# A nanobody against a Rozella allomycis doublecortin domain-containing protein

The target is a doublecortin domain-containing protein from Rozella allomycis: MPPSDVFSRLTNTSTYTGTHKEKLNALKKAEKPISIILFRNGDKNDQGYKLMVKNFRTFDQVLRCATENVKLITGPVKKIYKSDLKTRIRSIDEFQDGECYLCCSGEAPNPGRLPTAMKVENQ

The starting nanobody, numbered sequentially along its chain: DVQLQESGGGLVQAGGSLRLSCAASGSVDDFIMMGWWRQAPGKEREFVARILSNGRIRLADSVKGRFTISIDSAENTLALQMNRLKPEDTAVYYCFAALLRGYWGQGTQVTVSS

In silico complex, binder last:
Amino acid sequence: MPPSDVFSRLTNTSTYTGTHKEKLNALKKAEKPISIILFRNGDKNDQGYKLMVKNFRTFDQVLRCATENVKLITGPVKKIYKSDLKTRIRSIDEFQDGECYLCCSGEAPNPGRLPTAMKVENQ
Amino acid sequence: DVQLQESGGGLVQAGGSLRLSCAASGSVDDFIMMGWWRQAPGKEREFVARILSNGRIRLADSVKGRFTISIDSAENTLALQMNRLKPEDTAVYYCFAALLRGYWGQGTQVTVSS
Repeated sequence: MPPSDVFSRLTNTSTYTGTHKEKLNALKKAEKPISIILFRNGDKNDQGYKLMVKNFRTFDQVLRCATENVKLITGPVKKIYKSDLKTRIRSIDEFQDGECYLCCSGEAPNPGRLPTAMKVENQ
Repeated sequence: DVQLQESGGGLVQAGGSLRLSCAASGSVDDFIMMGWWRQAPGKEREFVARILSNGRIRLADSVKGRFTISIDSAENTLALQMNRLKPEDTAVYYCFAALLRGYWGQGTQVTVSS
């Protein structure tokens, strides 16, 4: 279907509805890289470490980066948990933008020493 | 490092309103998450509200319907509008923002009298 003069005017003028701009902004927002915050198990004062998920192709790469930057006293990062302290993340696709995750080595999460920013009620 | 400074606290009667602001030394559009926690005397710091970079909001059940969290890009601030305040809302309110690391503000006192 060839473009009409009306369509061209709509796309070339300020009278074109906000629909196109709104769609473009939504697409840009949907394409925004996912970033997460990783926290050290057992350290209430840990400030966390931001990780951009797109920089990694495998979950093992995430674990290596977390090991170098979260710096658990207990050893390398082997497990990553959601803020519920029960759900273990096992693949990159499970990460959600802006969410906090707890890093553990071989030990279980320590709710009594959870970093403060991870304490999100009814969450 | 990022510096966060809260303002807008004070003394208010029950049923009243306050608006808290958190000024950031970095752009509020660059944070992956910002939020508010509060700490009453003798209690641990508890969650109030957070907003993610994708616009998703979470509120604690105790403030749902009364508090609103927002980012004001023009003012470069995080805001917490607090309506229908109760004595139980009395606390020091802390701003939190996550950029490369998480940062806390120094807190602002909110006191709600009966």

Every structure and every effect on binding described here comes from computation, not from experiment.

## The CDR3 backbone and the CDR2 loop

With L100N, in CDR3, the binder is predicted to hold the target more tightly. Both leucine and asparagine make a backbone-to-backbone hydrogen bond with target K50, and elsewhere binder W37 loses its bond to the backbone of target K119. So the contacts don't explain the gain, but this mutant becomes the parent sequence.

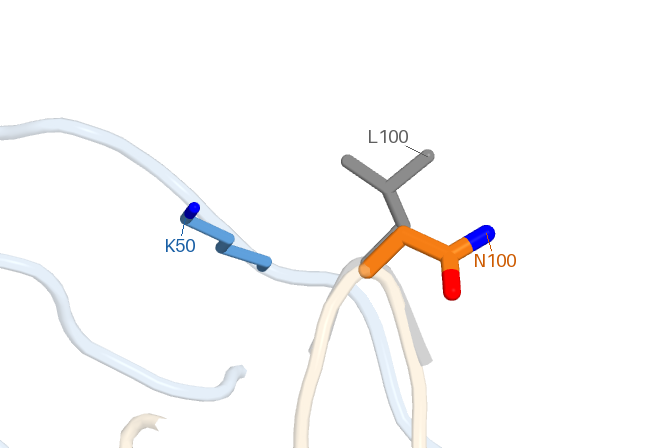
L100N beside target K50, with the old side chain in gray, the new one in orange and target residues in blue. In every panel, a dashed line is a polar contact in that particular model; the text follows the consensus of the predictions, so the two can differ.

Predicted binding after L52P and N54Y, both in CDR2, is sharply reduced. In the parent, L52 rests against target G98 and N54 only grazes target K32; the mutant has no reliable placement at all. Proline may distort the loop, or tyrosine may crowd it, and we can't tell which.

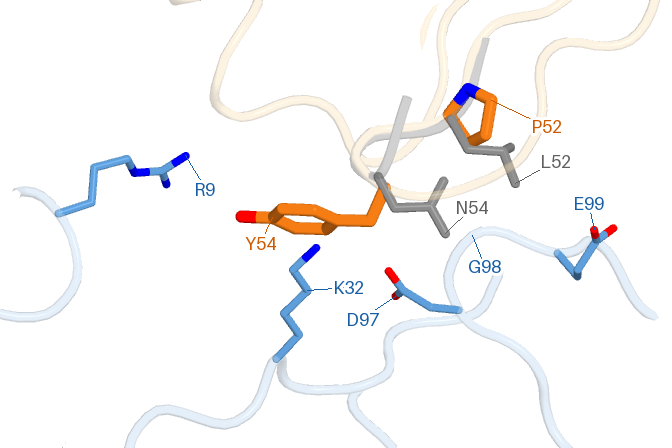
L52P and N54Y laid onto the parent's pose, near target K32, D97, G98 and E99.

## Around target A117 and I37

The F96L mutant engages the target far less strongly in the model than the parent sequence does. F96, at the base of CDR3, lies against target A117, and with leucine no dependable complex emerges. Alanine offers only a methyl group, so the binder probably needs a broad ring to fill the space around it.

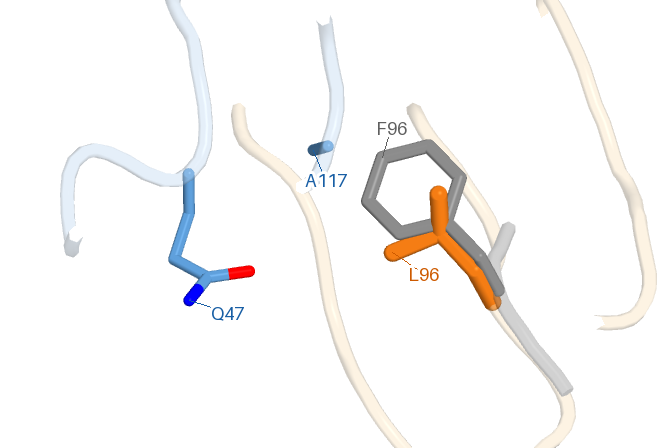
F96L with target Q47 and A117.

With I32R in CDR1 and G102H in CDR3, predicted binding is weaker, and the binder sits differently. I32 originally touches target S35, I37, K50 and G98. Arginine keeps only I37, adding a hydrogen bond to the target's Q47 backbone and a salt bridge with its E121. H102 reaches target A117, V120 and E121, but loses glycine's backbone-to-backbone bond with Q47. Notice that new contacts needn't make a better interface.

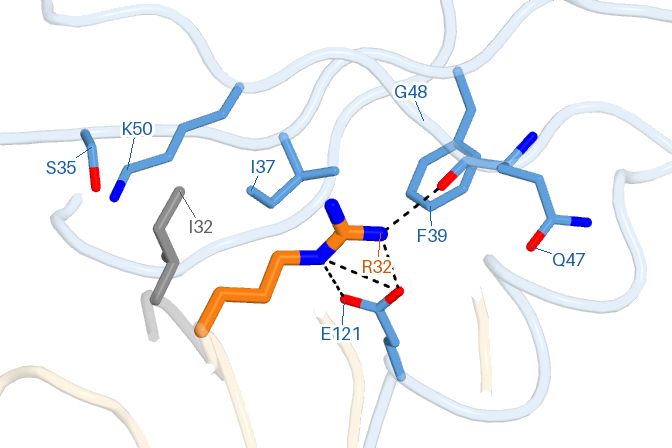
I32R among target S35, I37, Q47, K50 and E121.

Computed binding after I32T and R101L is improved, and we carry both swaps forward. Threonine, branched like isoleucine but with a hydroxyl, stays against target I37 and hydrogen-bonds to target S35. In CDR3, L101 gives up arginine's hydrogen bond to target Q47 for close contact with Q47 and Y49, whose ring plausibly suits a nonpolar neighbour. New bonds also link binder D30, W37 and G102 to target K50, K119 and G48, respectively. Neither swap can take the credit alone.

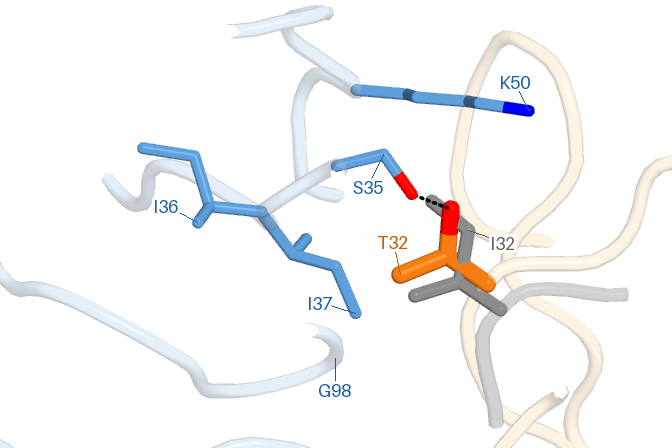
I32T with target S35, I36, I37, K50 and G98.

The A98V mutant, in CDR3, is predicted to engage the target more strongly than its parent, and replaces it. Both side chains meet target I37, but valine's extra methyl groups probably make a snugger hydrophobic fit. The backbone bond to target K50 passes from binder D30 to L99, while T32 lets go of target S35 and I36.

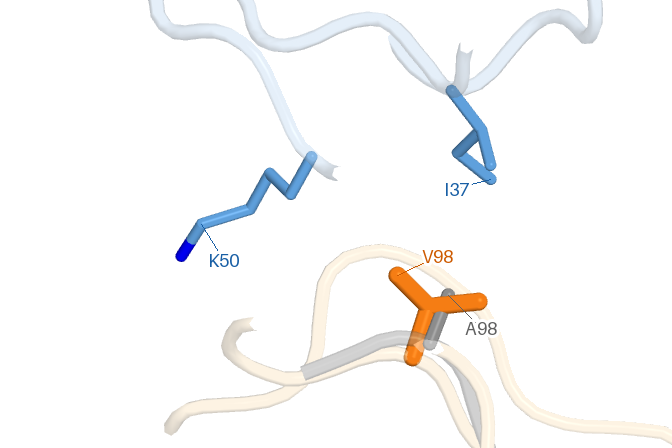
A98V next to target I37 and K50.

With F96L and L99F together, the modelled binder holds the target far less tightly. The parent has F96 against target A117 and the L99 backbone bonded to target K50, but this mutant can't be placed convincingly. We've seen F96L do that alone, so we learn little about L99F here.

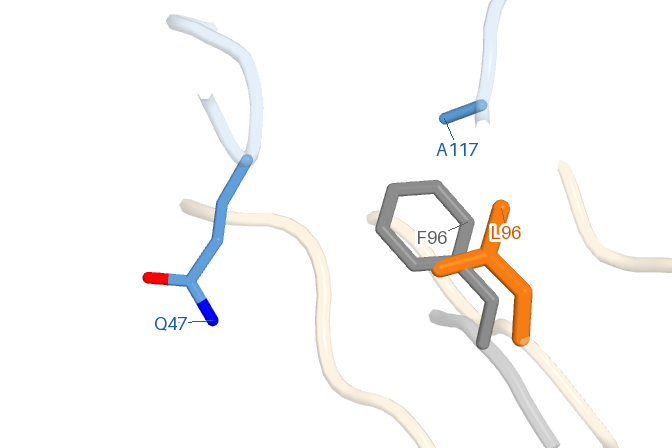
F96L near target Q47 and A117.

Predicted binding after T32D is greatly reduced. Threonine leans on target I37, whereas aspartate yields no trustworthy arrangement. A likely reason is the cost of stripping water from a charged group to set it against a hydrophobic side chain.

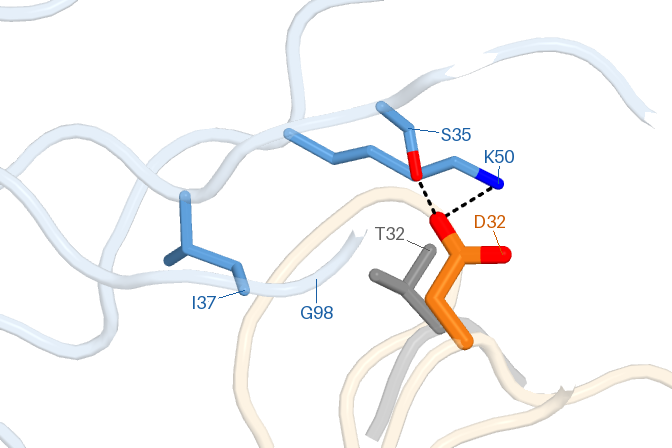
T32D with target S35, I37, K50 and G98.

The F96P mutant is expected to engage the target much less strongly than the parent sequence. Once more we remove the ring that covers target A117, and the model finds no credible complex. Proline may also disturb the strand leading into CDR3, but lost aromatic bulk would account for both substitutions tried here.

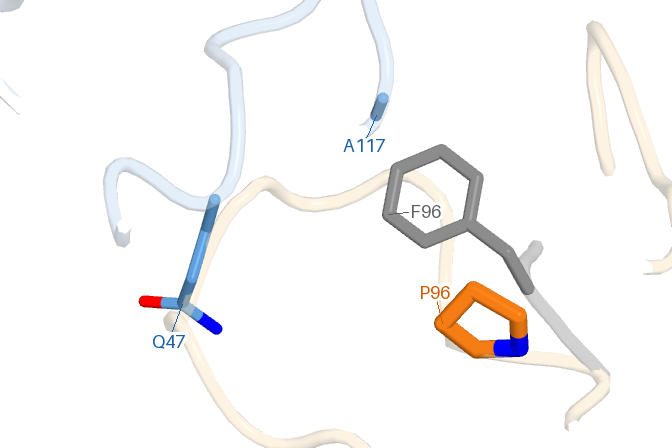
F96P laid onto the parent's pose, near target Q47 and A117.

## The flanks of CDR3 and CDR2

With Y103W, the binder appears in the model to bind just as tightly. At this end of CDR3, either ring merely brushes target Q47, so a larger one presumably has little to gain. Binder L101 picks up contact with Q47, but we keep the parent.

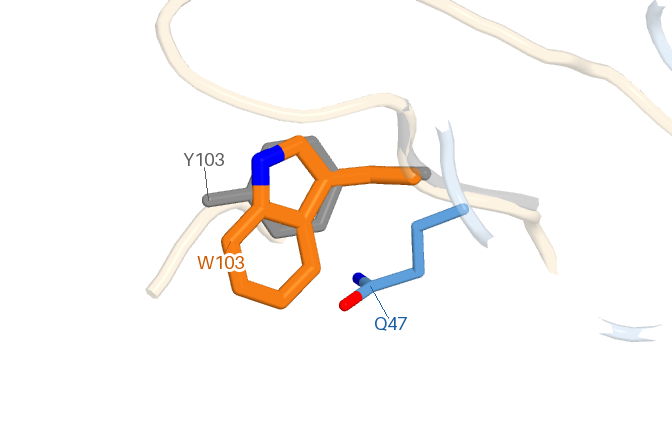
Y103W beside target Q47.

Computed binding after L99I and Y103F is reduced. Position 99 loses its backbone bond to target K50, while F103 skims target Q47 as tyrosine did. Binder W104 also comes away from target A117, though T32 gains target G98. Isoleucine's branching near the backbone might shift CDR3, but the two swaps aren't separated.

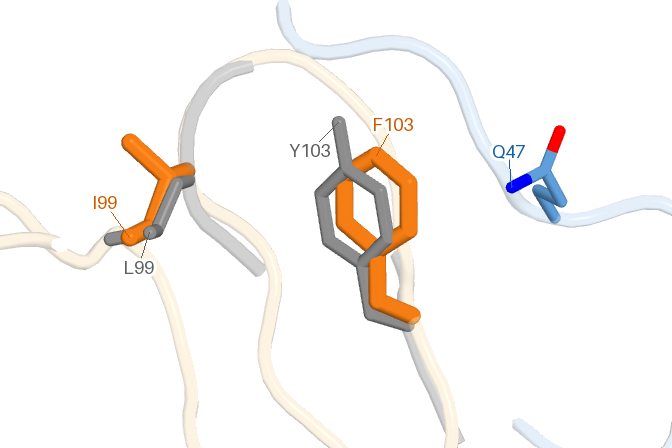
L99I and Y103F with target Q47.

The R58S mutant, in CDR2, engages the target about as strongly as the parent does, by prediction. Arginine lies along target V120 and E121, and serine makes no lasting contact. Other binder residues may compensate: R50 reaches V120, R56 forms a salt bridge with target E99, and T32 touches target G98. The parent stays.

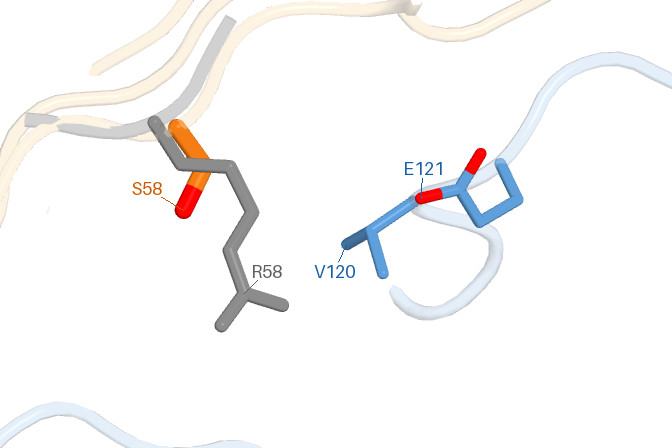
R58S near target V120 and E121.

With M33Q and N100L, predicted binding is far weaker, and no well-defined complex forms. In the parent, M33 of CDR1 sits against target I37, and N100 pairs its backbone with target K50. Leucine made that same bond in the starting design, so we might suspect polar glutamine beside I37, though it isn't tested alone.

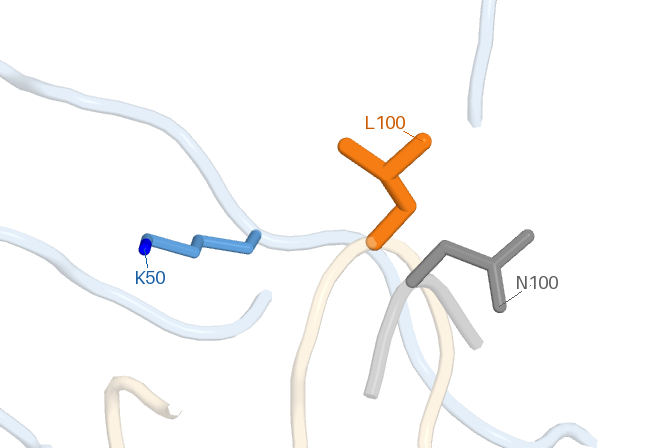
N100L beside target K50.

Modelled binding after L59K is essentially unchanged. Neither side chain at this CDR2 position keeps hold of the target, so the added charge presumably has no partner there. Binder L101 gains contact with target Q47, and the parent stands.

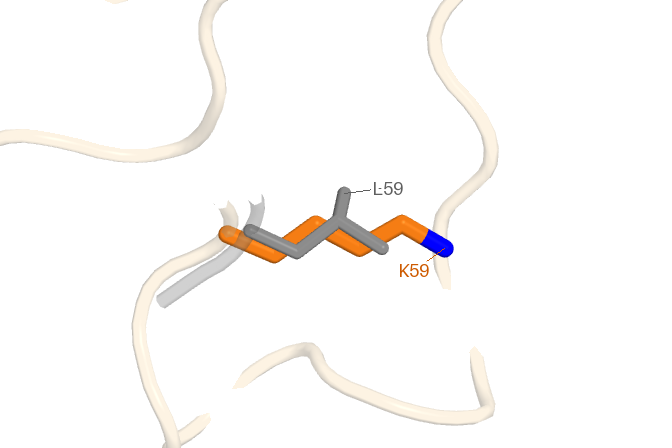
L59K, with no target residue close enough to be drawn.

The S53L mutant is predicted to engage the target about as strongly as the parent sequence. Serine, in CDR2, is only just within reach of target D97, and leucine finds no steady partner. Little is lost or gained, so the swap isn't kept.

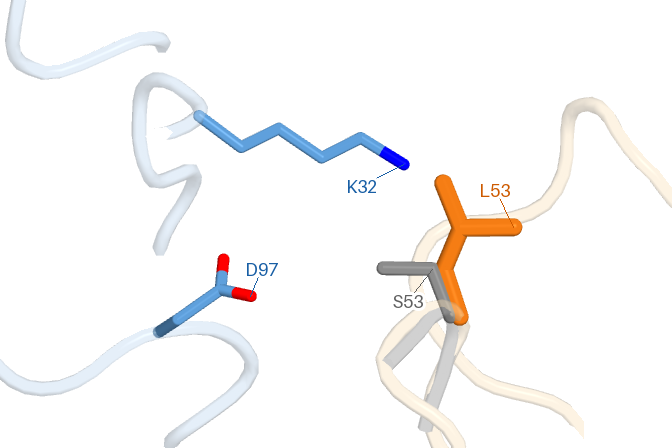
S53L near target K32 and D97.

With L99F alone, the binder is expected to bind about as tightly, and the parent remains. The backbone bond to target K50 fades to a glancing contact, which suggests that this bond is dispensable. It also points to F96L as the trouble in the earlier pair.

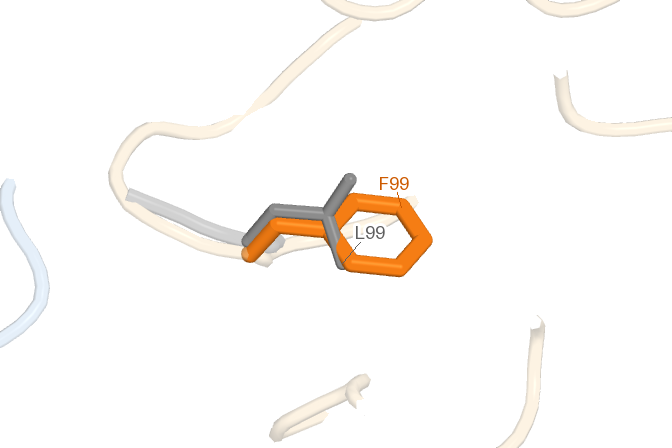
L99F, with no target residue near enough to be drawn.

## CDR3 against target Q47 to Y49

Predicted binding after G102R is drastically reduced. Glycine's backbone hydrogen-bonds with the backbones of target Q47 and G48, while the arginine mutant has no convincing way to dock. Such a close approach probably leaves little room for a side chain, which fits the shifted pose of the mutant carrying histidine here.

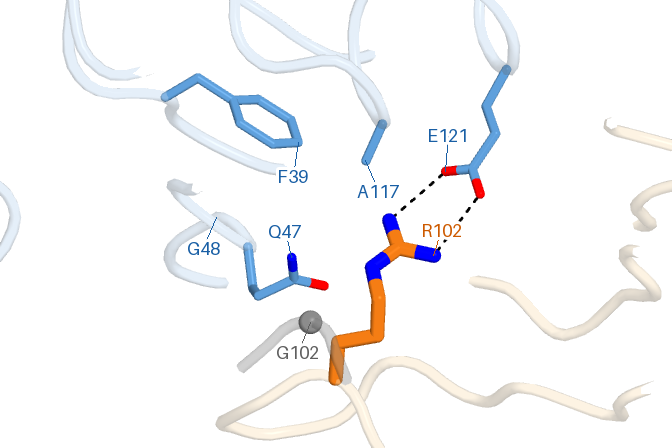
G102R among target F39, Q47, G48, A117 and E121.

The mutant with L101I and G102A engages the target far less strongly in the model than the parent does. L101 normally lies against target Y49, beside the backbone bonds of G102, but now the binder's position is unresolved. Even a methyl group may be too much at 102, although isoleucine's altered shape could also be responsible.

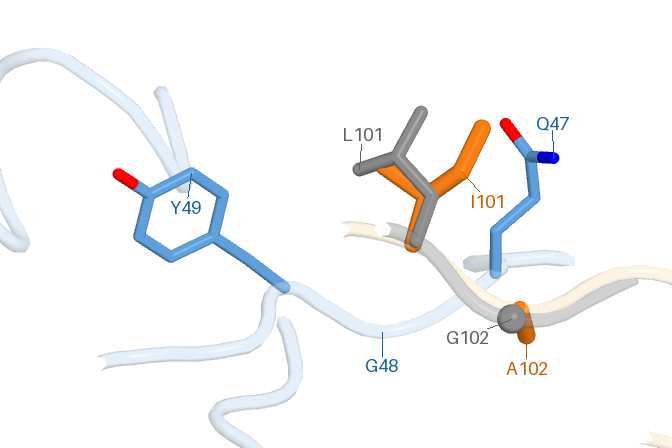
L101I and G102A laid onto the parent's pose, with target Q47, G48 and Y49.

## What this target wants

The best design carries I32T, A98V, N100 in place of leucine, and R101L. Its modelled interface is confident, and its predicted binding is far better than at the start.

Here is its sequence: DVQLQESGGGLVQAGGSLRLSCAASGSVDDFTMMGWWRQAPGKEREFVARILSNGRIRLADSVKGRFTISIDSAENTLALQMNRLKPEDTAVYYCFAVLNLGYWGQGTQVTVSS

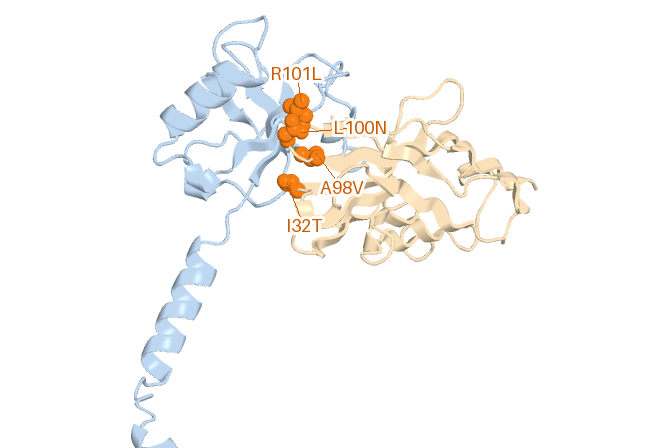
The final complex, with the target in pale blue, the binder in pale orange and the changed side chains as orange spheres.

The predictions favor a CDR3 that runs backbone to backbone with the target, using N100 against target K50 and glycine at 102 against target Q47 and G48. Between them, leucine at 101 meets target Y49. They also favor uncharged side chains around target I37, here binder T32, M33 and V98, and phenylalanine at 96 over target A117.

Around that core, binder W37, R45, F47 and W104 cover target T116, A117 and V120, and binder L52 meets target G98. Salt bridges join binder E44 to target K44 and K119, and binder R50 to target E99. Of these binder positions only 52 is ever varied, and never alone, so their individual worth is unknown.

Binder positions 53, 58, 59, 99 and 103 each accept a single swap with little predicted effect, though L99I with Y103F fares worse. Above all, the predictions argue against losing the ring at 96, putting a charge at 32 or adding a side chain at 102. They also warn against the pairs L52P with N54Y and M33Q with N100L.